Minibinder substitutions against a phage portal protein

The starting design is a 66-residue helical minibinder that rests its first and third helices against a phage portal protein, of which the sequence here may be one domain.

Target: MSDIKNMSLNGFFKSNAKSLPDVKVVVSERFTNEDGTPIEWVLHPISTKKVEEITKRNTKTTIKNGKKESVVNEENLNAELLEAVVLYPSLNDADLQDSYGVSSANELLSVMLYPGETQVLTNALQEVMAGTKANDIDELKN

Starting design: SNSFDFMMFLPILLNWAATKLADDDDEEARELVREANELVRRMRRGEPVDEDRARSVLERMLDFIN

Predicted complex (target, then binder):
Amino acid sequence: MSDIKNMSLNGFFKSNAKSLPDVKVVVSERFTNEDGTPIEWVLHPISTKKVEEITKRNTKTTIKNGKKESVVNEENLNAELLEAVVLYPSLNDADLQDSYGVSSANELLSVMLYPGETQVLTNALQEVMAGTKANDIDELKN
Amino acid sequence: SNSFDFMMFLPILLNWAATKLADDDDEEARELVREANELVRRMRRGEPVDEDRARSVLERMLDFIN
């Protein structure tokens, strides 16, 4: 690299920058399309701004003795993050939740999935959220 | 348990909070950024992390952000 100030910014402009792709994963062969093929779950990368929005929405900040004190509603934060990243199936679909007798995304996944399937989905969620698949394989292993 | 745990998202939340505080000159904010970066590094390596400490670091960072 000879001189950083001569380097073009063209690749960084929003119109030219590629979005991260959705990740498609077969979580379990138990979930099948009508043609009998395994359903692929679709995981959607979310932006840093989206993470901020979800976190702020689920944080209560109060003033106690002149100092700010923040408390995170972890259950709701987890549910909103899961709902934002898992594009398909829609984890907040009322009919889907009702079919399992639950009322949240966290509950839905806990009753729907067996431990091995949960691990498959967790690994895929970490890949999507980290955005570092090819460059950081050794760090993820550790 | 098979439930998705808050700890799965915590590295992402800590990284985000560290980004929001990266330019803060307050000494406590700078120390929180250093703690967050260390916690994230440990979690990515599968090293043990005190969950109450990690949760506390995030919440203290949110005090500066909010």
């Amino acid at each position: 690299m000879s001189d950083i100030k001569n380097m073009s910014l063209n690749g960084f402009f929003k119109s030219n920058a590629k979005s991260l792709p959705d990740v498609k994963v077969v979580v379990s062969e138990r979930f099948t399309n009508e043609d009998g093929t395994p359903i692929e779950w679709v995981l959607h990368p979310i932006s840093t701004k989206k993470v901020e929005e979800i976190t702020k929405r689920n944080t209560k900040t109060t003033i106690k003795n002149g100092k700010k004190e923040s408390v995170v509603n972890e259950e709701n934060l987890n549910a909103e993050l899961l709902e934002a990243v898992v594009l398909y199936p829609s984890l907040n679909d009322a009919d889907l939740q009702d079919s399992y007798g639950v009322s949240s995304a966290n509950e839905l996944l806990s009753v729907m999935l067996y431990p091995g399937e949960t691990q498959v989905l967790t690994n895929a969620l970490q890949e999507v959220m980290a955005g570092t698949k090819a460059n950081d394989i050794d760090e993820l292993k550790n | 348990s098979n439930s998705f745990d808050f700890m799965m998202f915590l590295p992402i939340l800590l990284n985000w909070a560290a980004t929001k505080l990266a330019d803060d000159d307050d000494e406590e904010a700078r120390e929180l950024v250093r703690e967050a970066n260390e916690l994230v590094r440990r979690m990515r390596r599968g090293e043990p992390v005190d969950e109450d400490r990690a949760r506390s670091v995030l919440e203290r960072m949110l005090d500066f952000i909010n």

Binder F4, just before helix 1, sits among target L82, L109, T118, L121, T122 and L125. Along helix 1, binder F6, M8, F9, I12 and W16 cover a largely hydrophobic surface of the target's helices, while helix 3 hydrogen-bonds to the strand spanning target K68 to V72. All structures and outcomes here come from computational prediction, and none has been measured. Below, residues belong to the binder unless marked as the target's, and the baseline is the best design so far.

Trial 1. N2H and D5S together leave predicted binding about the same. Both lie in the N-terminal loop, where position 2 has no lasting contact either way. D5 grazes target N78, and S5 also brushes target N106 and L109. The binder shifts, gaining some contacts and losing others, and the starting design remains the baseline.

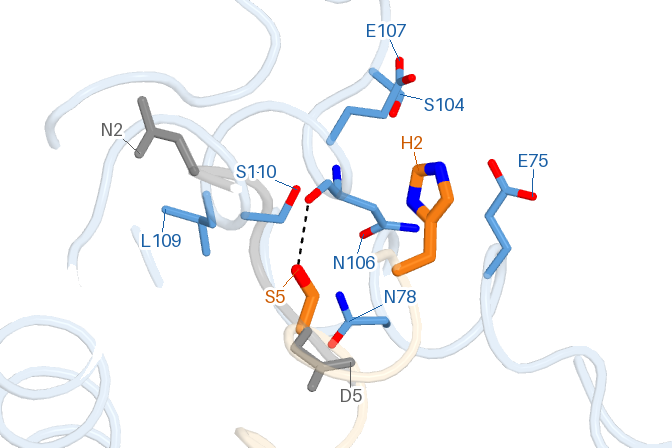
N2H and D5S near target N78, N106 and L109, with the old binder laid onto the new pose, old side chains in gray, new ones in orange and target residues in blue. Throughout, dashed lines are the polar contacts of just the one model drawn; a bond that most other predictions lack is treated as absent in the text.

Trial 2. M8N and I12Y, both in helix 1, are predicted to boost binding. M8 lies against target T122, L125 and Q126; N8 keeps the first contact and makes a backbone hydrogen bond to target Q126. Y12 covers target V51 and M129 as I12 does. The new bond or the broader ring may be responsible, but their effects cannot be separated. Both are carried forward.

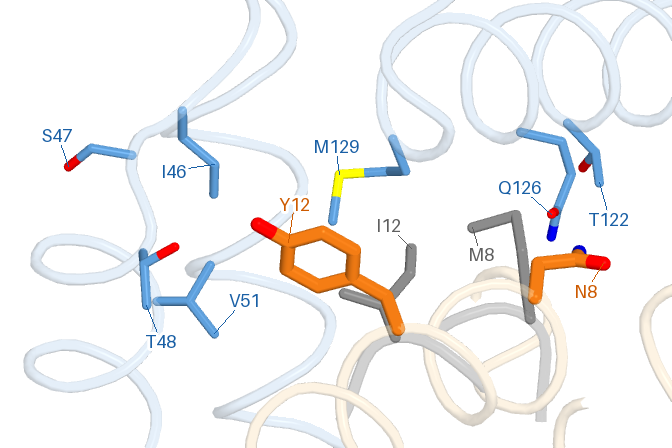
M8N and I12Y with target V51, T122, Q126 and M129.

Trial 3. With Y12A and D63N, the design is predicted to bind worse. A12 still touches target M129 but no longer reaches target V51. In helix 3, N63 retains much of the aspartate's bonding to target S70, losing one backbone link and gaining one to target K68. Either change could carry the cost, and neither is kept.

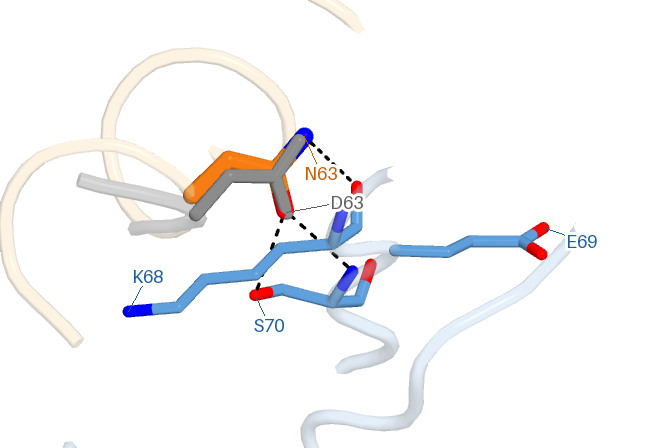
D63N beside target K68, E69 and S70.

Trial 4. E59S is expected to hurt binding. From helix 3, E59 lies along target V71 and V72 and hydrogen-bonds to the latter's backbone. Serine bonds to the backbone of target S70 instead, while D63 loses its own backbone bond to that residue. The shorter side chain probably covers too little of the strand, and E59 stays.

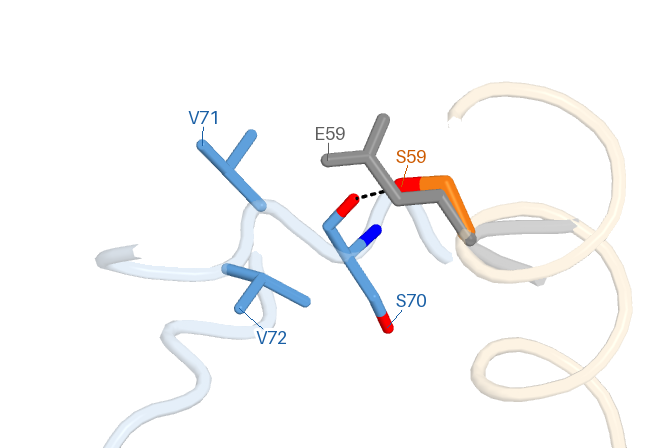
E59S with target S70, V71 and V72.

Trial 5. N8R and L13S together are predicted to diminish binding greatly. In the baseline, N8 meets target T122 and Q126, and L13 skims target V51, T55 and L77. The variant cannot be placed reliably, so its contacts offer no explanation. Crowding by arginine or lost hydrophobic support in helix 1 is plausible; both substitutions are dropped.

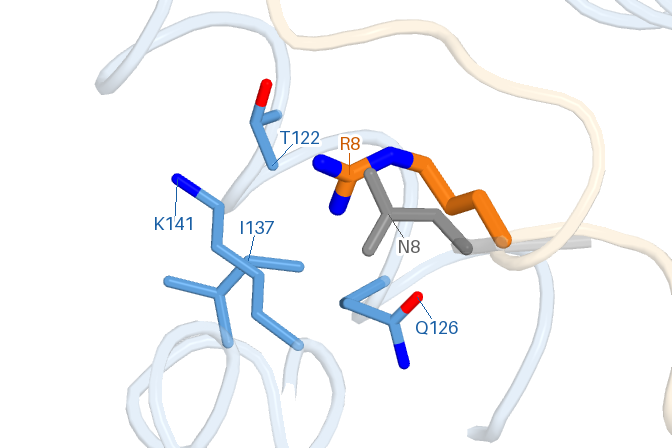
N8R near target T122, Q126, I137 and K141.

Trial 6. The E59R variant is predicted to bind worse. Arginine only grazes target S70 and V72, giving up the glutamate's packing and hydrogen bond, and nearby L62 and D63 lose contacts too. Length alone apparently does not hold this strand. The baseline is unchanged.

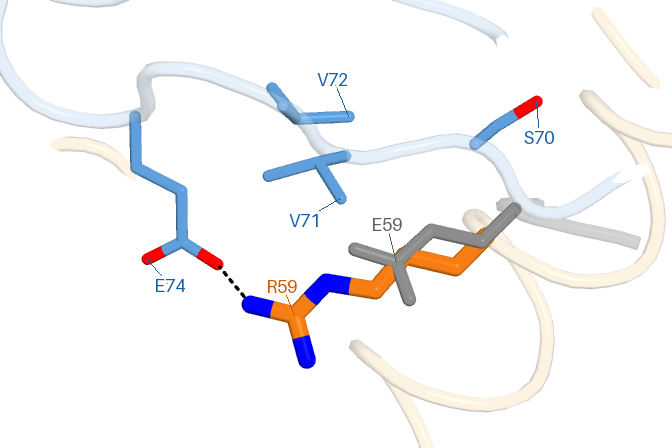
E59R with target S70, V71, V72 and E74.

Trial 7. D63Y is expected to hurt binding severely. D63 hydrogen-bonds to both the side chain and backbone of target S70, whereas tyrosine merely rests against target K68. N66 also loses its backbone bond to target K68. A bulky ring seems unable to replace a compact polar group here, and D63 is retained.

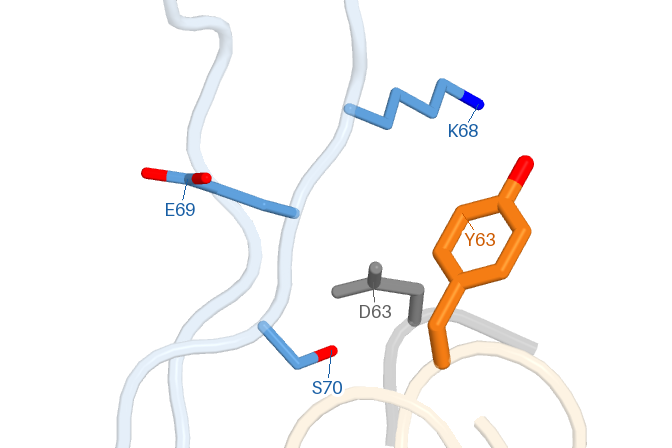
D63Y beside target K68, E69 and S70.

Trial 8. F6A is predicted to diminish binding sharply. Near the start of helix 1, F6 presses against target E74 and L77, while alanine makes no stable contact. Its methyl group probably leaves that patch uncovered. F9 also trades target N78 for target V85, and the substitution is discarded.

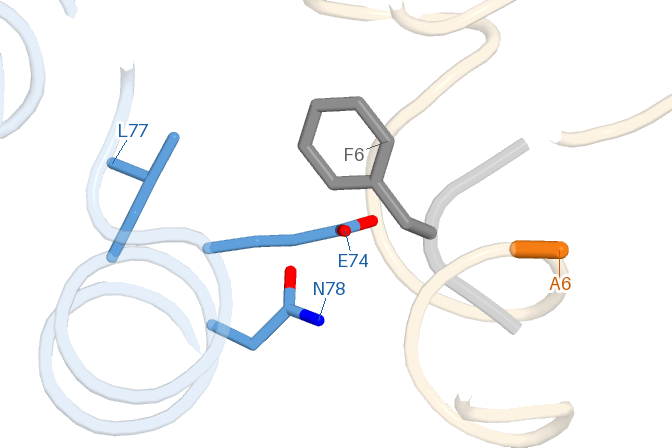
F6A with target E74, L77 and N78.

Trial 9. S3D makes little difference to predicted binding. S3, in the N-terminal loop, has no persistent partner; aspartate reaches target S110, and L13 gains contact with target L81. These additions bring no evident benefit, so S3 stays.

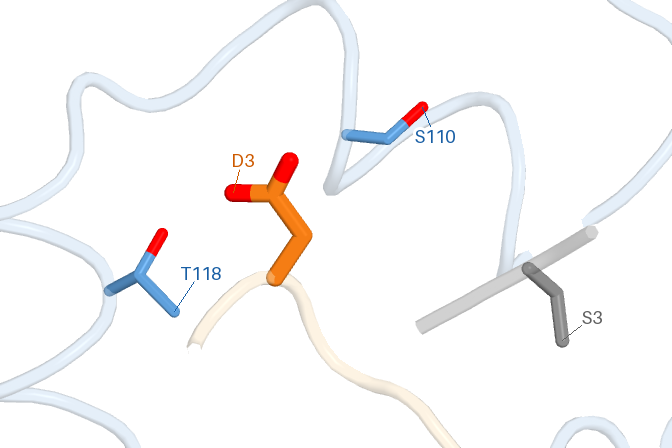
S3D near target S110 and T118, with the old binder superposed on the new pose.

Trial 10. With F4W and F9Y, the design is predicted to bind far worse. F4 normally fills its leucine-rich pocket, and F9 lies against target N78, L81, L82 and M129. No dependable pose emerges for the variant. Tryptophan may be too large, or the tyrosine hydroxyl costly to bury, but the pair leaves this unresolved. Neither is kept.

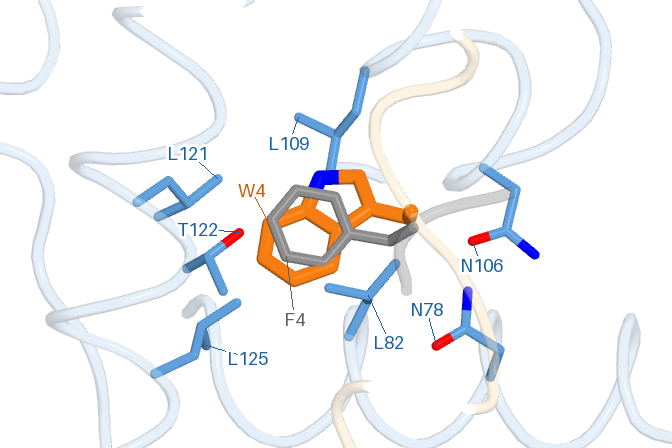
F4W among target L82, L109, L121, T122 and L125.

Trial 11. N2R and F6H together are expected to hurt binding greatly. The variant's placement is uncertain. In the baseline, N2 has no stable contact while F6 covers target E74 and L77, so the more polar ring at position 6 is the likelier cause, though it is not isolated. Both are dropped.

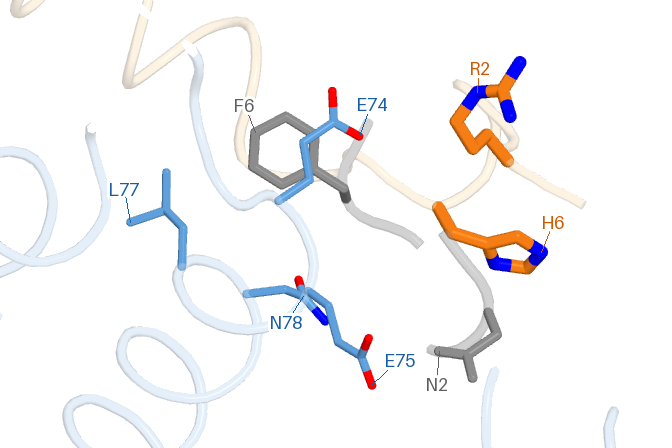
N2R and F6H near target E74, E75, L77 and N78, with the variant laid onto the earlier design's pose.

Trial 12. S3Q is expected to be roughly neutral for binding. Neither serine nor glutamine engages the target steadily, which, alongside S3D, suggests that this loop position tolerates various polar side chains. The baseline stands.

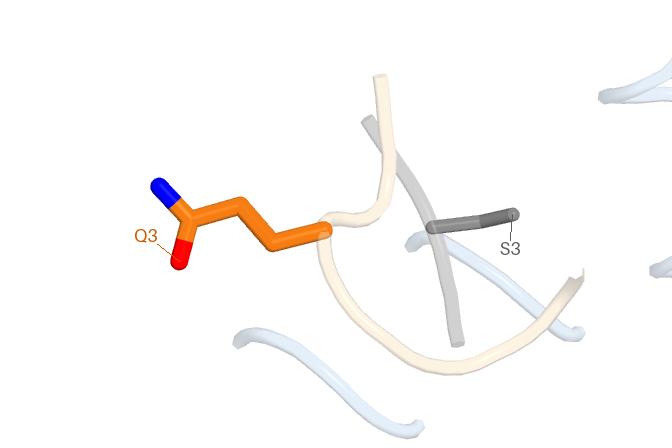
S3Q, with the old binder laid onto the new pose and no target residue close enough to draw.

Trial 13. F6L is expected to help binding. Leucine keeps the contacts with target E74 and L77 and adds target N78, which F9 gives up. Read alongside the alanine and histidine variants, this suggests that the site needs hydrophobic bulk and fits a branched chain better than a ring. F6L joins the baseline.

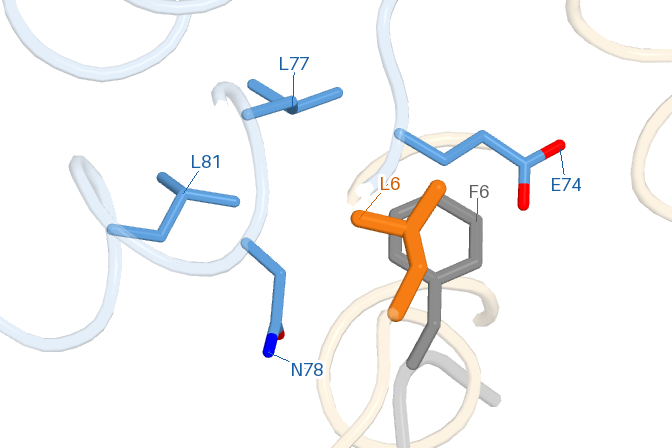
F6L with target E74, L77, N78 and L81.

Trial 14. R44L is predicted to boost binding. R44 sits in helix 2 without a regular target partner, and leucine only brushes target K141; elsewhere, L13 gains contact with target L81. Removing a positive charge near a lysine might help, but such light contact does not firmly explain the gain. R44L is carried forward.

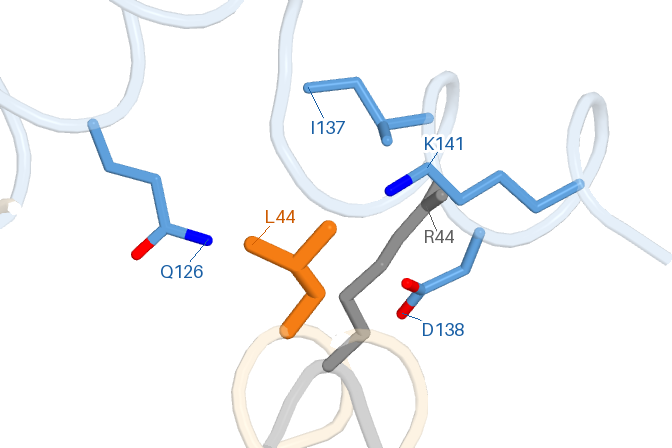
R44L near target Q126, I137, D138 and K141.

Trial 15. The F9M variant is predicted to bind much worse. In the baseline, F9 nestles among target L81, L82, L125 and M129; with methionine, no trustworthy placement is found. Since methionine is also hydrophobic, the ring's size and rigidity probably matter. F9 stays.

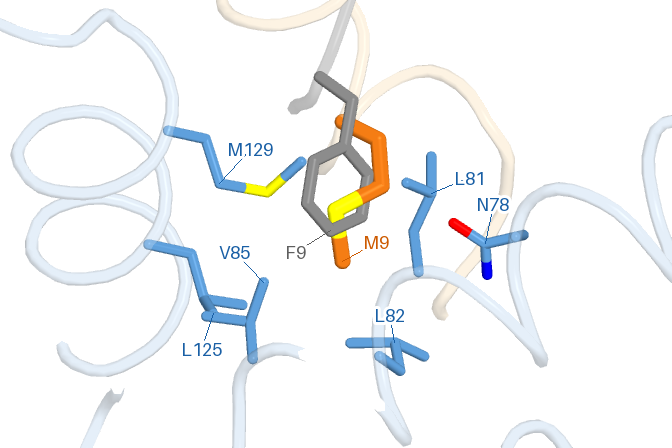
F9M among target L81, L82, V85, L125 and M129.

Trial 16. E59R, now made on the updated baseline, is again predicted to diminish binding. E59 lies near the like-charged target E74, yet arginine forms no salt bridge and only skims target S70, V72 and E74. R60 and L62 lose contacts as well. Holding the strand appears to outweigh any relief of repulsion, and E59 is retained.

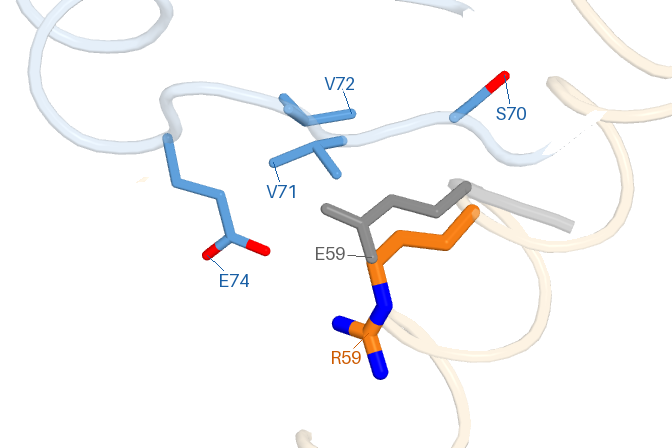
E59R alongside target S70, V71, V72 and E74.

Trial 17. L58F leaves predicted binding essentially unchanged. L58, in helix 3, makes no lasting contact, whereas phenylalanine reaches target T55. Meanwhile D63 loses its backbone bond to target S70, which may offset the added packing. The substitution is not adopted.

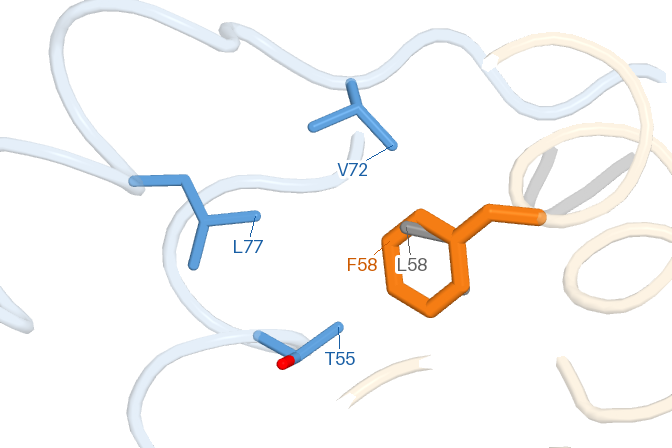
L58F with target T55, V72 and L77.

The best design overall comes from trial 14 and carries F6L, M8N, I12Y and R44L. It is predicted to bind far better than the start, with a confidently modelled interface.

Final design: SNSFDLMNFLPYLLNWAATKLADDDDEEARELVREANELVRRMLRGEPVDEDRARSVLERMLDFIN

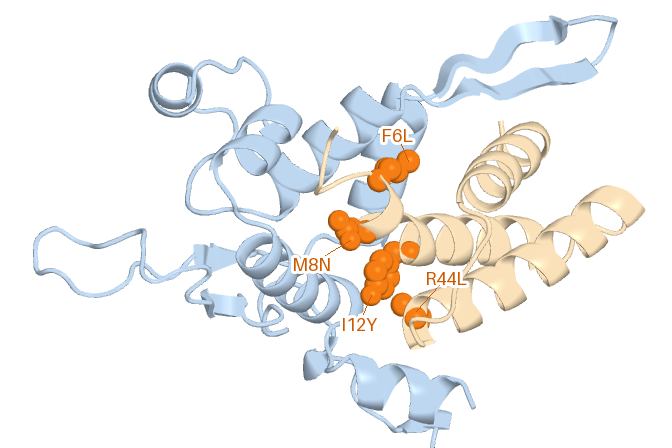
The whole final complex, with the target pale blue, the binder pale orange and side chains that differ from the start as orange spheres.

Against the target's helices, the predictions favor closely fitted hydrophobic side chains: phenylalanine at binder positions 4 and 9, and leucine at 6. N8 and Y12 are favored as a pair, as is leucine over arginine at peripheral position 44. W16 and the salt bridges from K20 to target E52 and from R55 to target E74 appear in both the starting and final designs, though no trial tests them.

Along the target's strand, the predictions favor glutamate at 59 and aspartate at 63, which hydrogen-bond to target V72 and S70 respectively. Polar swaps at 2, 3 and 5 show no benefit, nor does a ring at 58. The substitutions to avoid are alanine at 6, methionine at 9, serine or arginine at 59 and tyrosine at 63, along with the pairs F4W/F9Y, N8R/L13S, N2R/F6H and Y12A/D63N.